# Side-chain edits at the interface of a minibinder and a NERD domain-containing protein

A proline, set in a helix rich in glutamate, marked one end of the site examined on this NERD domain-containing protein from Bacillaceae.

Target sequence: MNGIVLLNPNLPIGQLQQKESLLFQKMLVYKLVDEWKVEIIKLNPYQIHEYYTIPHALLYDLKTKRNGMVDYLLLYSFKAVIRFQYIYPEKWVELESFFSKTVSVEQIERGGSEIIL

Starting sequence of the 80-residue minibinder: NEEEVEEKVYDSWEEMMEDAERLLEMAKKISNPKVSKFYQRIARVFKKLIRRRERQGASPKDKGLRRVLNKFRQAVEAAQ

Co-folded model of the target and the binder:
Amino acid sequence: MNGIVLLNPNLPIGQLQQKESLLFQKMLVYKLVDEWKVEIIKLNPYQIHEYYTIPHALLYDLKTKRNGMVDYLLLYSFKAVIRFQYIYPEKWVELESFFSKTVSVEQIERGGSEIIL
Amino acid sequence: NEEEVEEKVYDSWEEMMEDAERLLEMAKKISNPKVSKFYQRIARVFKKLIRRRERQGASPKDKGLRRVLNKFRQAVEAAQ
């Protein structure tokens, strides 16, 4: 199984500051990556981190550097992409179409009942 | 697991394109003009994605595009 991680440094999580929010999201998502033995794909060889924080950049790389499907889009929470999805619904549709499944750690921990599209 | 009982499975790119075209026509019939224009725009995005994926040699059985098209179908049908 392979996947790509998308995090949102601006996602508010309780009273965590921006840096702490990103670290928290990263820790929980990469715990899932390890548990599920997901191979993380690097689309861009100049990528400093193995994760994305900008949905536009991920979409650009998917369109220009990927020839095939990816198994998982890995998020901490669907809230991390709500603003992008609301502002750019056409781009979100295209982005999500590259993935067999979008996975939210928060949703898995809650039992999977709160899905926002 | 196969609890996606409402999800349409496509045997060909032609079948998928026909469904996207049907959804575009359904979107044109939505009475709220703002909602109608929005869903028409999304339907045209699907037509473009389908053509691109066919040119790339992808399978119409790949879950990504099928899943999001089925979600869109449900939204268009609910807006009728």

The binder laid its second and third helices against the target's helical stretch from Pro89 to Phe98 and the loop and strand that followed. All structures and outcomes came from computational prediction, and none was confirmed by experiment. Each trial edited the binder and was compared with the best design so far, called the parent sequence.

## Trial 1. p.Ile42Val + p.Arg67Tyr

Ile42, in helix 2, rested on target Pro89. Arg67, in helix 3, hydrogen-bonded to the target backbone at Glu96, Phe99 and Ser100, formed a salt bridge with Glu96 and lay against Lys101. The edits were predicted to impair binding severely, and no reliable complex emerged. Valine may have covered less of the proline, and tyrosine could hardly have reproduced arginine's several hydrogen bonds.

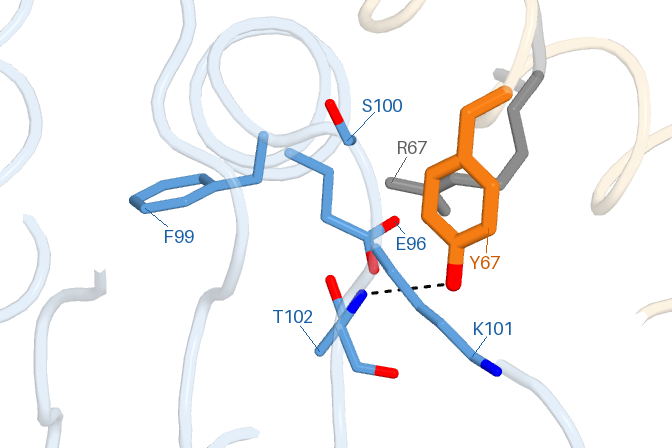
The p.Arg67Tyr edit beside target Glu96 and Phe99 to Thr102, with the old side chain in gray, the new one in orange and target residues in blue. Only one of the repeated predictions is pictured each time, with dashes for its possible hydrogen bonds; some don't hold up in repeat predictions, and the text doesn't count them.

## Trial 2. p.Ile42Tyr + p.Lys63Ser

Ile42 covered target Pro89, while binder Lys63, in helix 3, only grazed target Ser100. This variant came out far behind in the prediction, with its placement uncertain. Since the lysine made so little contact, crowding of the proline by tyrosine was the more plausible cause.

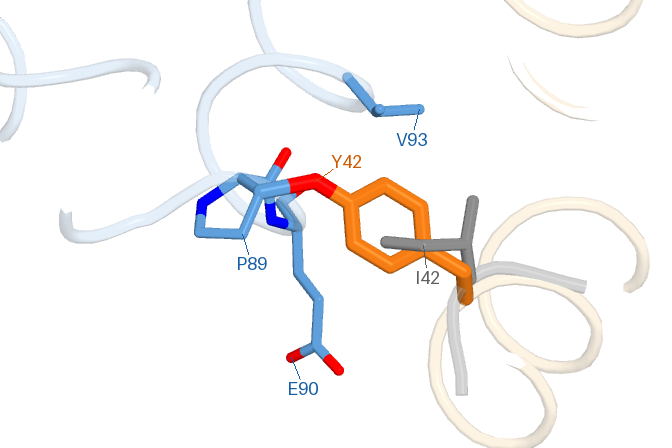
The p.Ile42Tyr edit with target Pro89, Glu90 and Val93.

## Trial 3. p.Asp62Val + p.Arg67Asn

Asp62, in a binder loop, lay against target Met69, and Arg67 bonded to the target backbone at three residues. The predicted effect was negative. Val62 still touched the methionine, but Asn67 made only a backbone hydrogen bond to target Ser100. The shorter, neutral side chain may have gripped less well in this setting, although losing the aspartate could also have mattered.

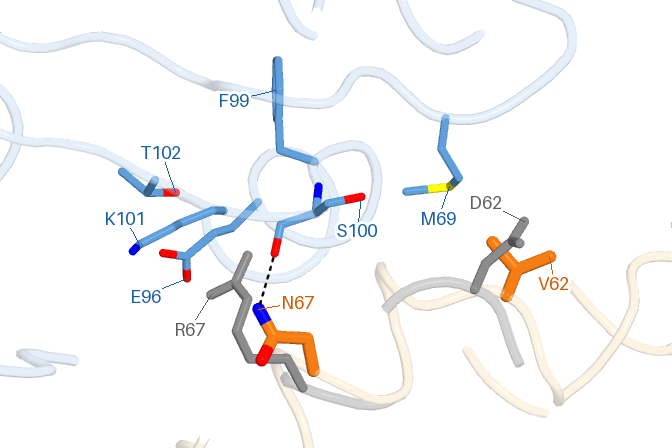
The p.Asp62Val and p.Arg67Asn edits with target Met69, Glu96 and Phe99 to Thr102.

## Trial 4. p.Phe38Ala + p.Val68Ala

Phe38, in helix 2, leaned on target Pro89, and Val68, in helix 3, on target Glu96 and Ser97. Predicted binding was greatly impaired, leaving no dependable arrangement of the chains. Two alanines probably removed too much nonpolar surface, thinning the contact of both helices at once.

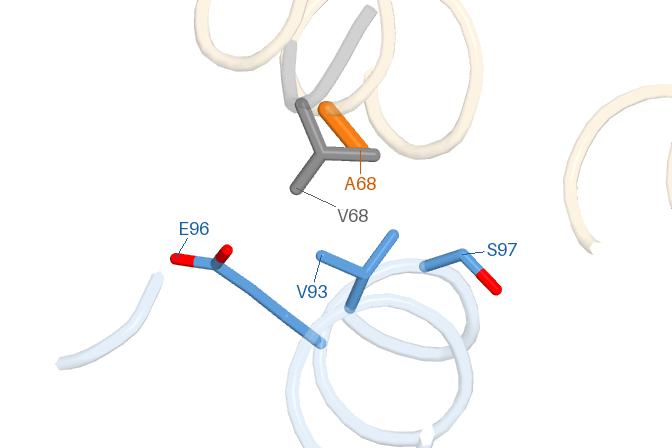
The p.Val68Ala edit with target Val93, Glu96 and Ser97.

## Trial 5. p.Arg53Lys + p.Asp62Asn

Arg53, in helix 2, hydrogen-bonded to target Ser97, and Asp62 touched target Met69. Though conservative, the pair came out behind in the prediction and could not be positioned with confidence. Lysine retained the positive charge, so arginine's reach and hydrogen-bonding geometry may have counted, unless neutralizing the loop aspartate was responsible.

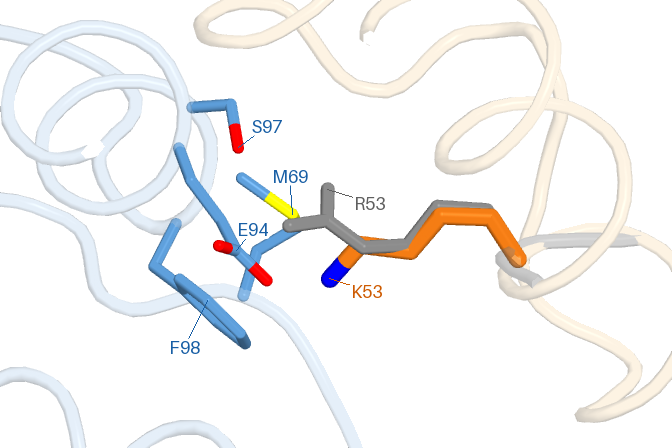
The p.Arg53Lys edit, overlaid on the parent's pose, with target Met69, Glu94, Ser97 and Phe98.

## Trial 6. p.Arg53Asn + p.Gly64Tyr

Arg53 bonded to target Ser97, while Gly64, in helix 3, brushed target Met69, Ser97 and Phe99. The predicted effect was strongly negative, and the binding mode was unresolved. Asparagine may have fallen short of the serine, and a tyrosine ring may have found no room where glycine had allowed close approach.

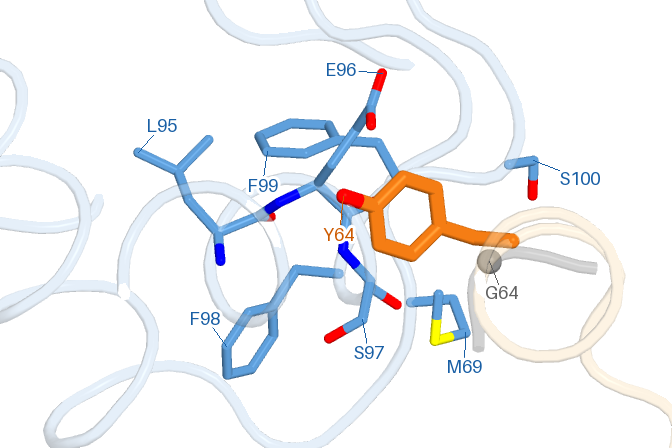
The p.Gly64Tyr edit, overlaid on the parent's pose, with target Met69 and Leu95 to Ser100.

## Trial 7. p.Leu49His + p.Arg53Gln

Leu49, in helix 2, lay against target Glu94, one turn from Arg53 and its bond to target Ser97. These edits were predicted to impair binding greatly, and no credible complex formed. Histidine is more polar than leucine and glutamine shorter than arginine, so both packing and hydrogen bonding may have suffered.

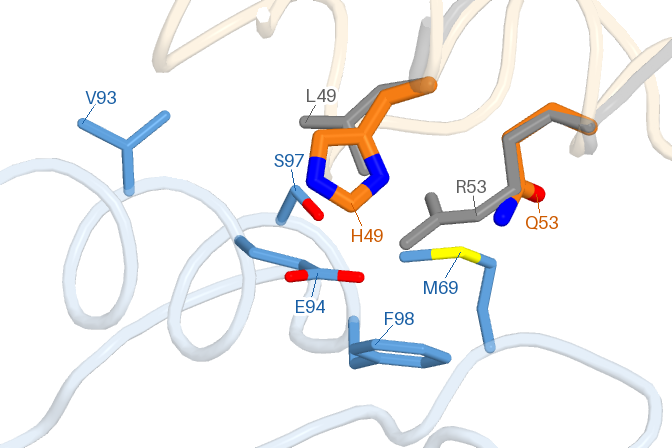
The p.Leu49His and p.Arg53Gln edits, overlaid on the parent's pose, with target Met69, Val93, Glu94, Ser97 and Phe98.

## Trial 8. p.Leu49Ala + p.Arg52Lys

Both helix 2 residues met target Glu94, Leu49 by packing and Arg52 through a salt bridge, which also placed the arginine near the like charge of target Lys63. The variant fell far behind in the prediction and lacked a trustworthy orientation. Because lysine could in principle still pair with glutamate, the bulk lost at position 49 seemed the likelier cause.

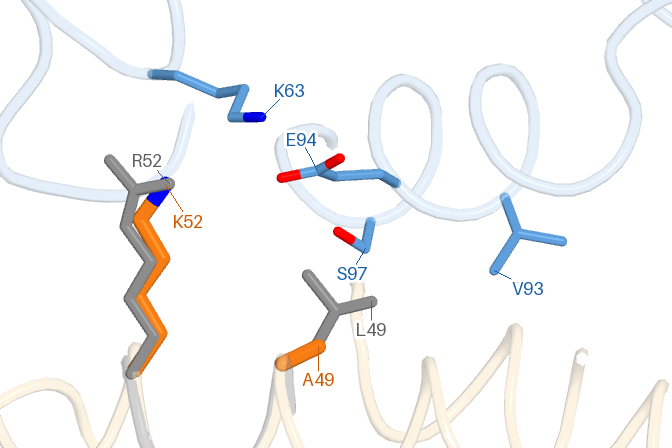
The p.Leu49Ala and p.Arg52Lys edits, overlaid on the parent's pose, with target Lys63, Val93, Glu94 and Ser97.

## Trial 9. p.Phe38Ile + p.Arg53Leu

Phe38 contacted target Pro89, and Arg53 target Ser97, at opposite ends of the helical patch. A large negative effect was predicted, with no well-defined complex. Leucine's side chain cannot hydrogen-bond to serine, and isoleucine lacks the flat aromatic face that often suits proline, so either edit could have contributed.

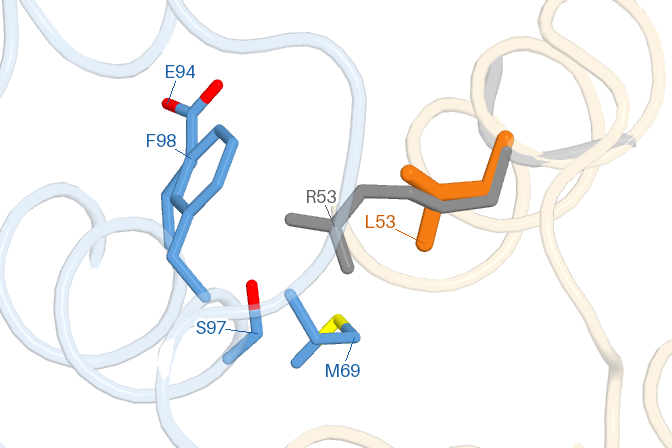
The p.Arg53Leu edit, overlaid on the parent's pose, with target Met69, Glu94, Ser97 and Phe98.

## Trial 10. p.Phe46Leu + p.Arg67Gln

Phe46, in helix 2, sat on target Val93, and Arg67 combined backbone hydrogen bonds with its salt bridge to target Glu96. The edits were predicted to improve binding, and this variant replaced the starting design as the parent sequence.

Leu46 kept the valine contact. Gln67 gave up the salt bridge but bonded to the target backbone at Glu96, Phe99 and Thr102, and to the Thr102 side chain, while packing along Ser100 to Thr102. Binder Phe38 also reached target Tyr86, and binder Lys71 added packing to its salt bridge with target Glu96. An amide both donates and accepts hydrogen bonds, which may have suited this exposed backbone, though the leucine's share could not be separated.

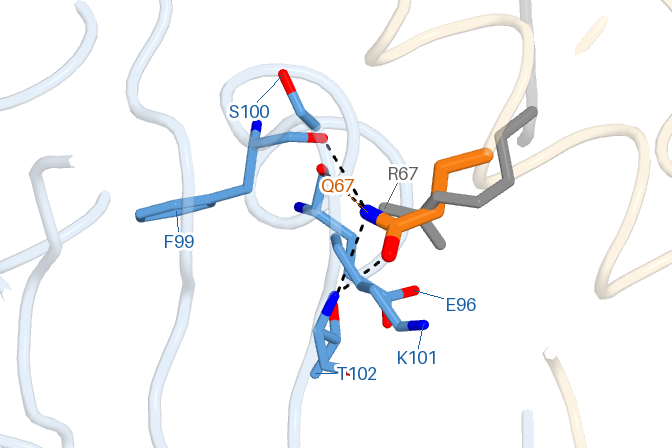
The p.Arg67Gln edit with target Glu96 and Phe99 to Thr102.

## Trial 11. p.Gln67Arg + p.Lys71Leu

Gln67 held the target's loop and strand, and Lys71, a turn further along helix 3, paired with target Glu96. In the prediction the variant came out far behind, its position undetermined. Arginine had been accommodated in the starting design, so reversal alone seemed an insufficient explanation, and the loss of lysine's salt bridge probably contributed.

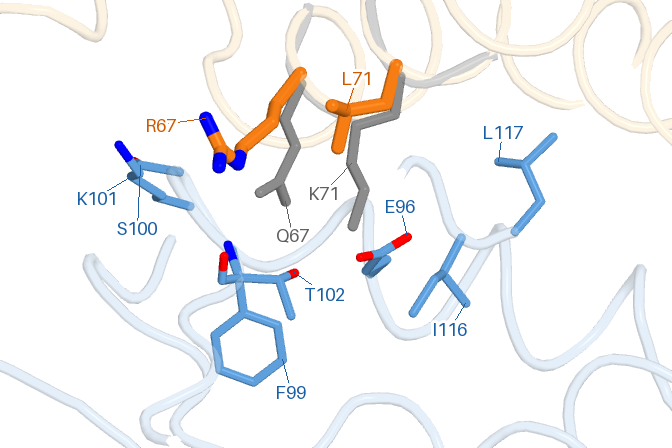
The p.Gln67Arg and p.Lys71Leu edits, overlaid on the parent's pose, with target Glu96, Phe99 to Thr102, Ile116 and Leu117.

## Trial 12. p.Met26Leu + p.Val45Phe

Met26, in helix 1, had no persistent contact with the target, whereas Val45, in helix 2, touched target Glu90 and Val93. The predicted effect was strongly positive, and both edits were carried forward in the new parent sequence.

Leu26 remained away from the interface, but Phe45 spanned target Glu90, Val93 and Glu94. Binder Arg41 gained packing on target Glu90, and binder Val68 on target Val93, while the Tyr86 contact disappeared. The ring probably filled space over the valine and the nonpolar stems of the glutamates, although Leu26 might have helped through the binder's fold.

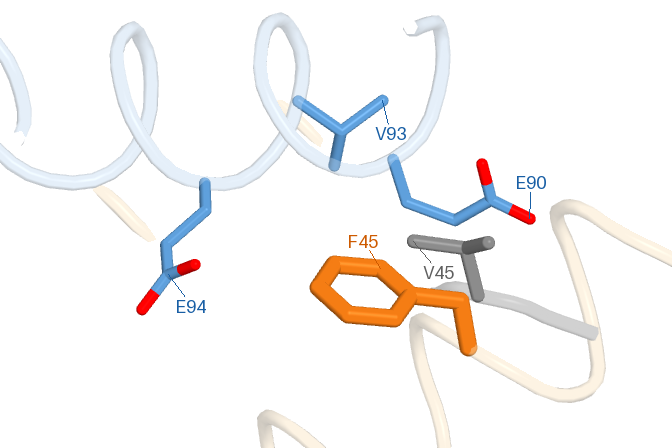
The p.Val45Phe edit with target Glu90, Val93 and Glu94.

## Trial 13. p.Glu4Lys + p.Gln67Asn

Glu4, in a loop near the binder's N-terminus, made no lasting target contact, while Gln67 bonded to target Glu96, Phe99 and Thr102. Predicted binding was essentially unchanged, and the parent sequence was retained. Lys4 stayed clear of the target. Asn67 lost the Lys101 and Thr102 contacts but kept backbone bonds to Glu96 and Phe99 and packing on Ser100. Those two bonds, absent in trial 3, may have sufficed.

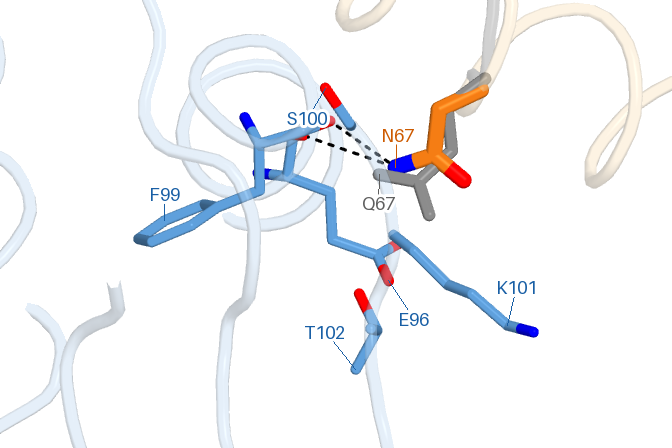
The p.Gln67Asn edit with target Glu96 and Phe99 to Thr102.

## Trial 14. p.Arg41Tyr + p.Phe45Lys

Arg41, in helix 2, lay over target Pro89 and formed a salt bridge with Glu90, next to the patch covered by Phe45. The pair was predicted to impair binding severely, and no convincing complex remained. Moving the positive charge one turn along apparently did not compensate for removing both the existing salt bridge and the nonpolar cover on target Val93.

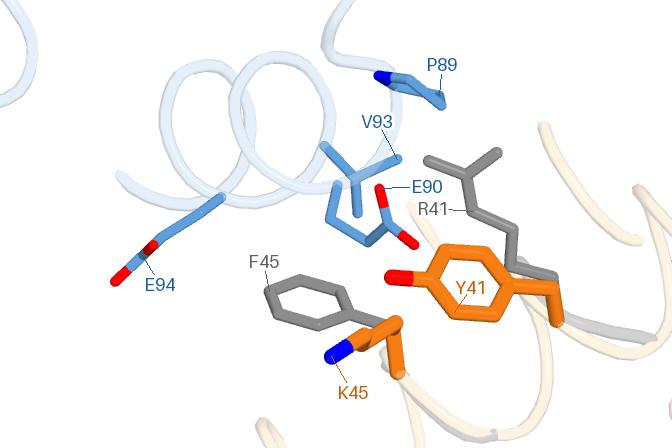
The p.Arg41Tyr and p.Phe45Lys edits, overlaid on the parent's pose, with target Pro89, Glu90, Val93 and Glu94.

## Trial 15. p.Leu46Ile + p.Leu65Asp

Leu46 rested on target Val93, and Leu65, in helix 3, had only a glancing contact with target Ser97. This design came out far behind in the prediction, without a reliable placement. The interface contacts offered little explanation. Aspartate may have destabilized the binder or been repelled by the acidic site, and isoleucine's branching may have fitted poorly.

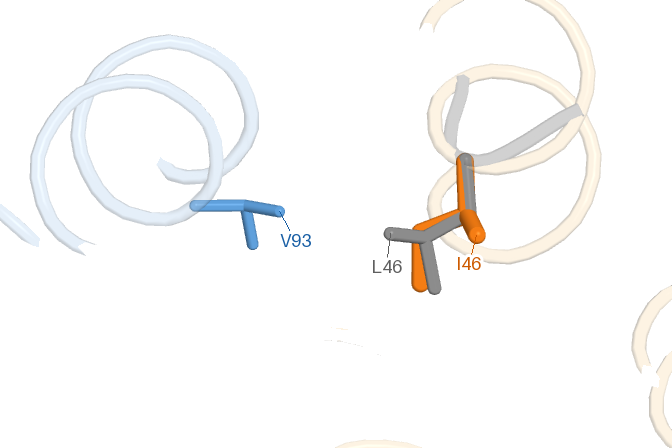
The p.Leu46Ile edit, overlaid on the parent's pose, with target Val93.

## Trial 16. p.Leu49Phe + p.Asp62Glu

Leu49 touched target Glu94, and Asp62 now only skimmed target Met69 and Ser97. The predicted effect was neutral, so the parent sequence stood. Phe49 reached both Glu94 and Ser97, Glu62 made no stable contact, and binder Phe38 regained target Tyr86. However, binder Phe45 lost target Glu94, and binder Arg53 lost a bond to the target's Ser97 backbone. The larger ring seemed to redistribute contacts with little net gain.

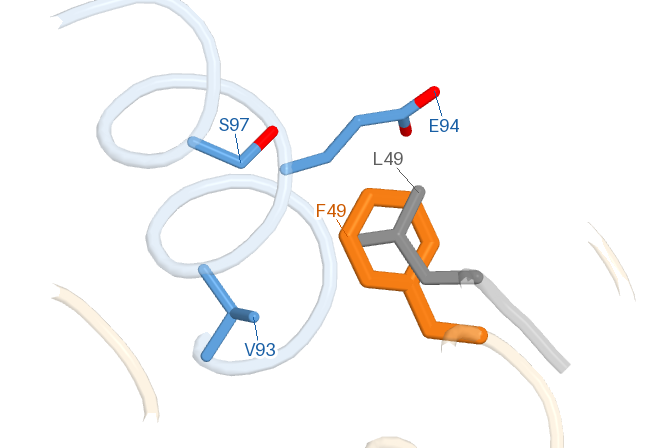
The p.Leu49Phe edit with target Val93, Glu94 and Ser97.

## Trial 17. p.Phe45Trp + p.Lys63Gln

Phe45 covered target Glu90, Val93 and Glu94, and binder Lys63 now lay against target Ser100. The edits were predicted to impair binding greatly, and the chains found no dependable arrangement. Tryptophan may have exceeded the space available to phenylalanine, though a role for the lost lysine could not be excluded.

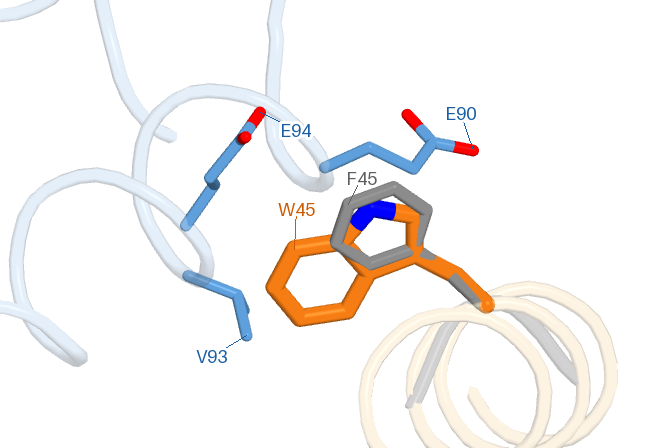
The p.Phe45Trp edit, overlaid on the parent's pose, with target Glu90, Val93 and Glu94.

## The final design and the preferences of the site

The best design arose in trial 12 and carried p.Met26Leu + p.Val45Phe + p.Phe46Leu + p.Arg67Gln. It came out far ahead of the start in the prediction, with a confidently modelled interface.

Final sequence: NEEEVEEKVYDSWEEMMEDAERLLELAKKISNPKVSKFYQRIARFLKKLIRRRERQGASPKDKGLRQVLNKFRQAVEAAQ

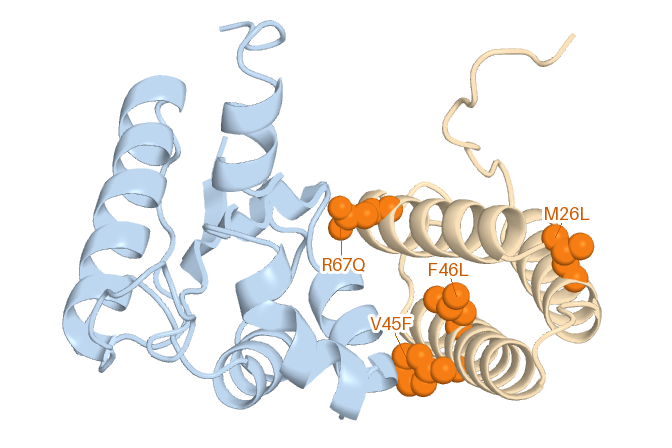
The whole final complex, with the target in pale blue, the binder in pale orange and side chains that differ from the start as orange spheres.

The predictions favored a nonpolar center: binder Phe45, Leu46 and Val68 around target Val93, Phe38 and Ile42 on target Pro89, and leucine or phenylalanine at position 49 against target Glu94. Around this center they favored positive charges, with binder Arg41, Arg52 and Lys71 pairing with target Glu90, Glu94 and Glu96, respectively. Binder Arg53 supplied hydrogen bonds to target Ser97, and an amide at position 67 suited the target backbone at Glu96 and Phe99.

The predictions disfavored variants that shrank the packing residues, replaced Arg53, removed the charge at 41 or 71, or placed tyrosine at 42, 64 or 67, lysine or tryptophan at 45, or aspartate at 65. Because every edit was tested with a partner, these preferences remained inferences about individual positions.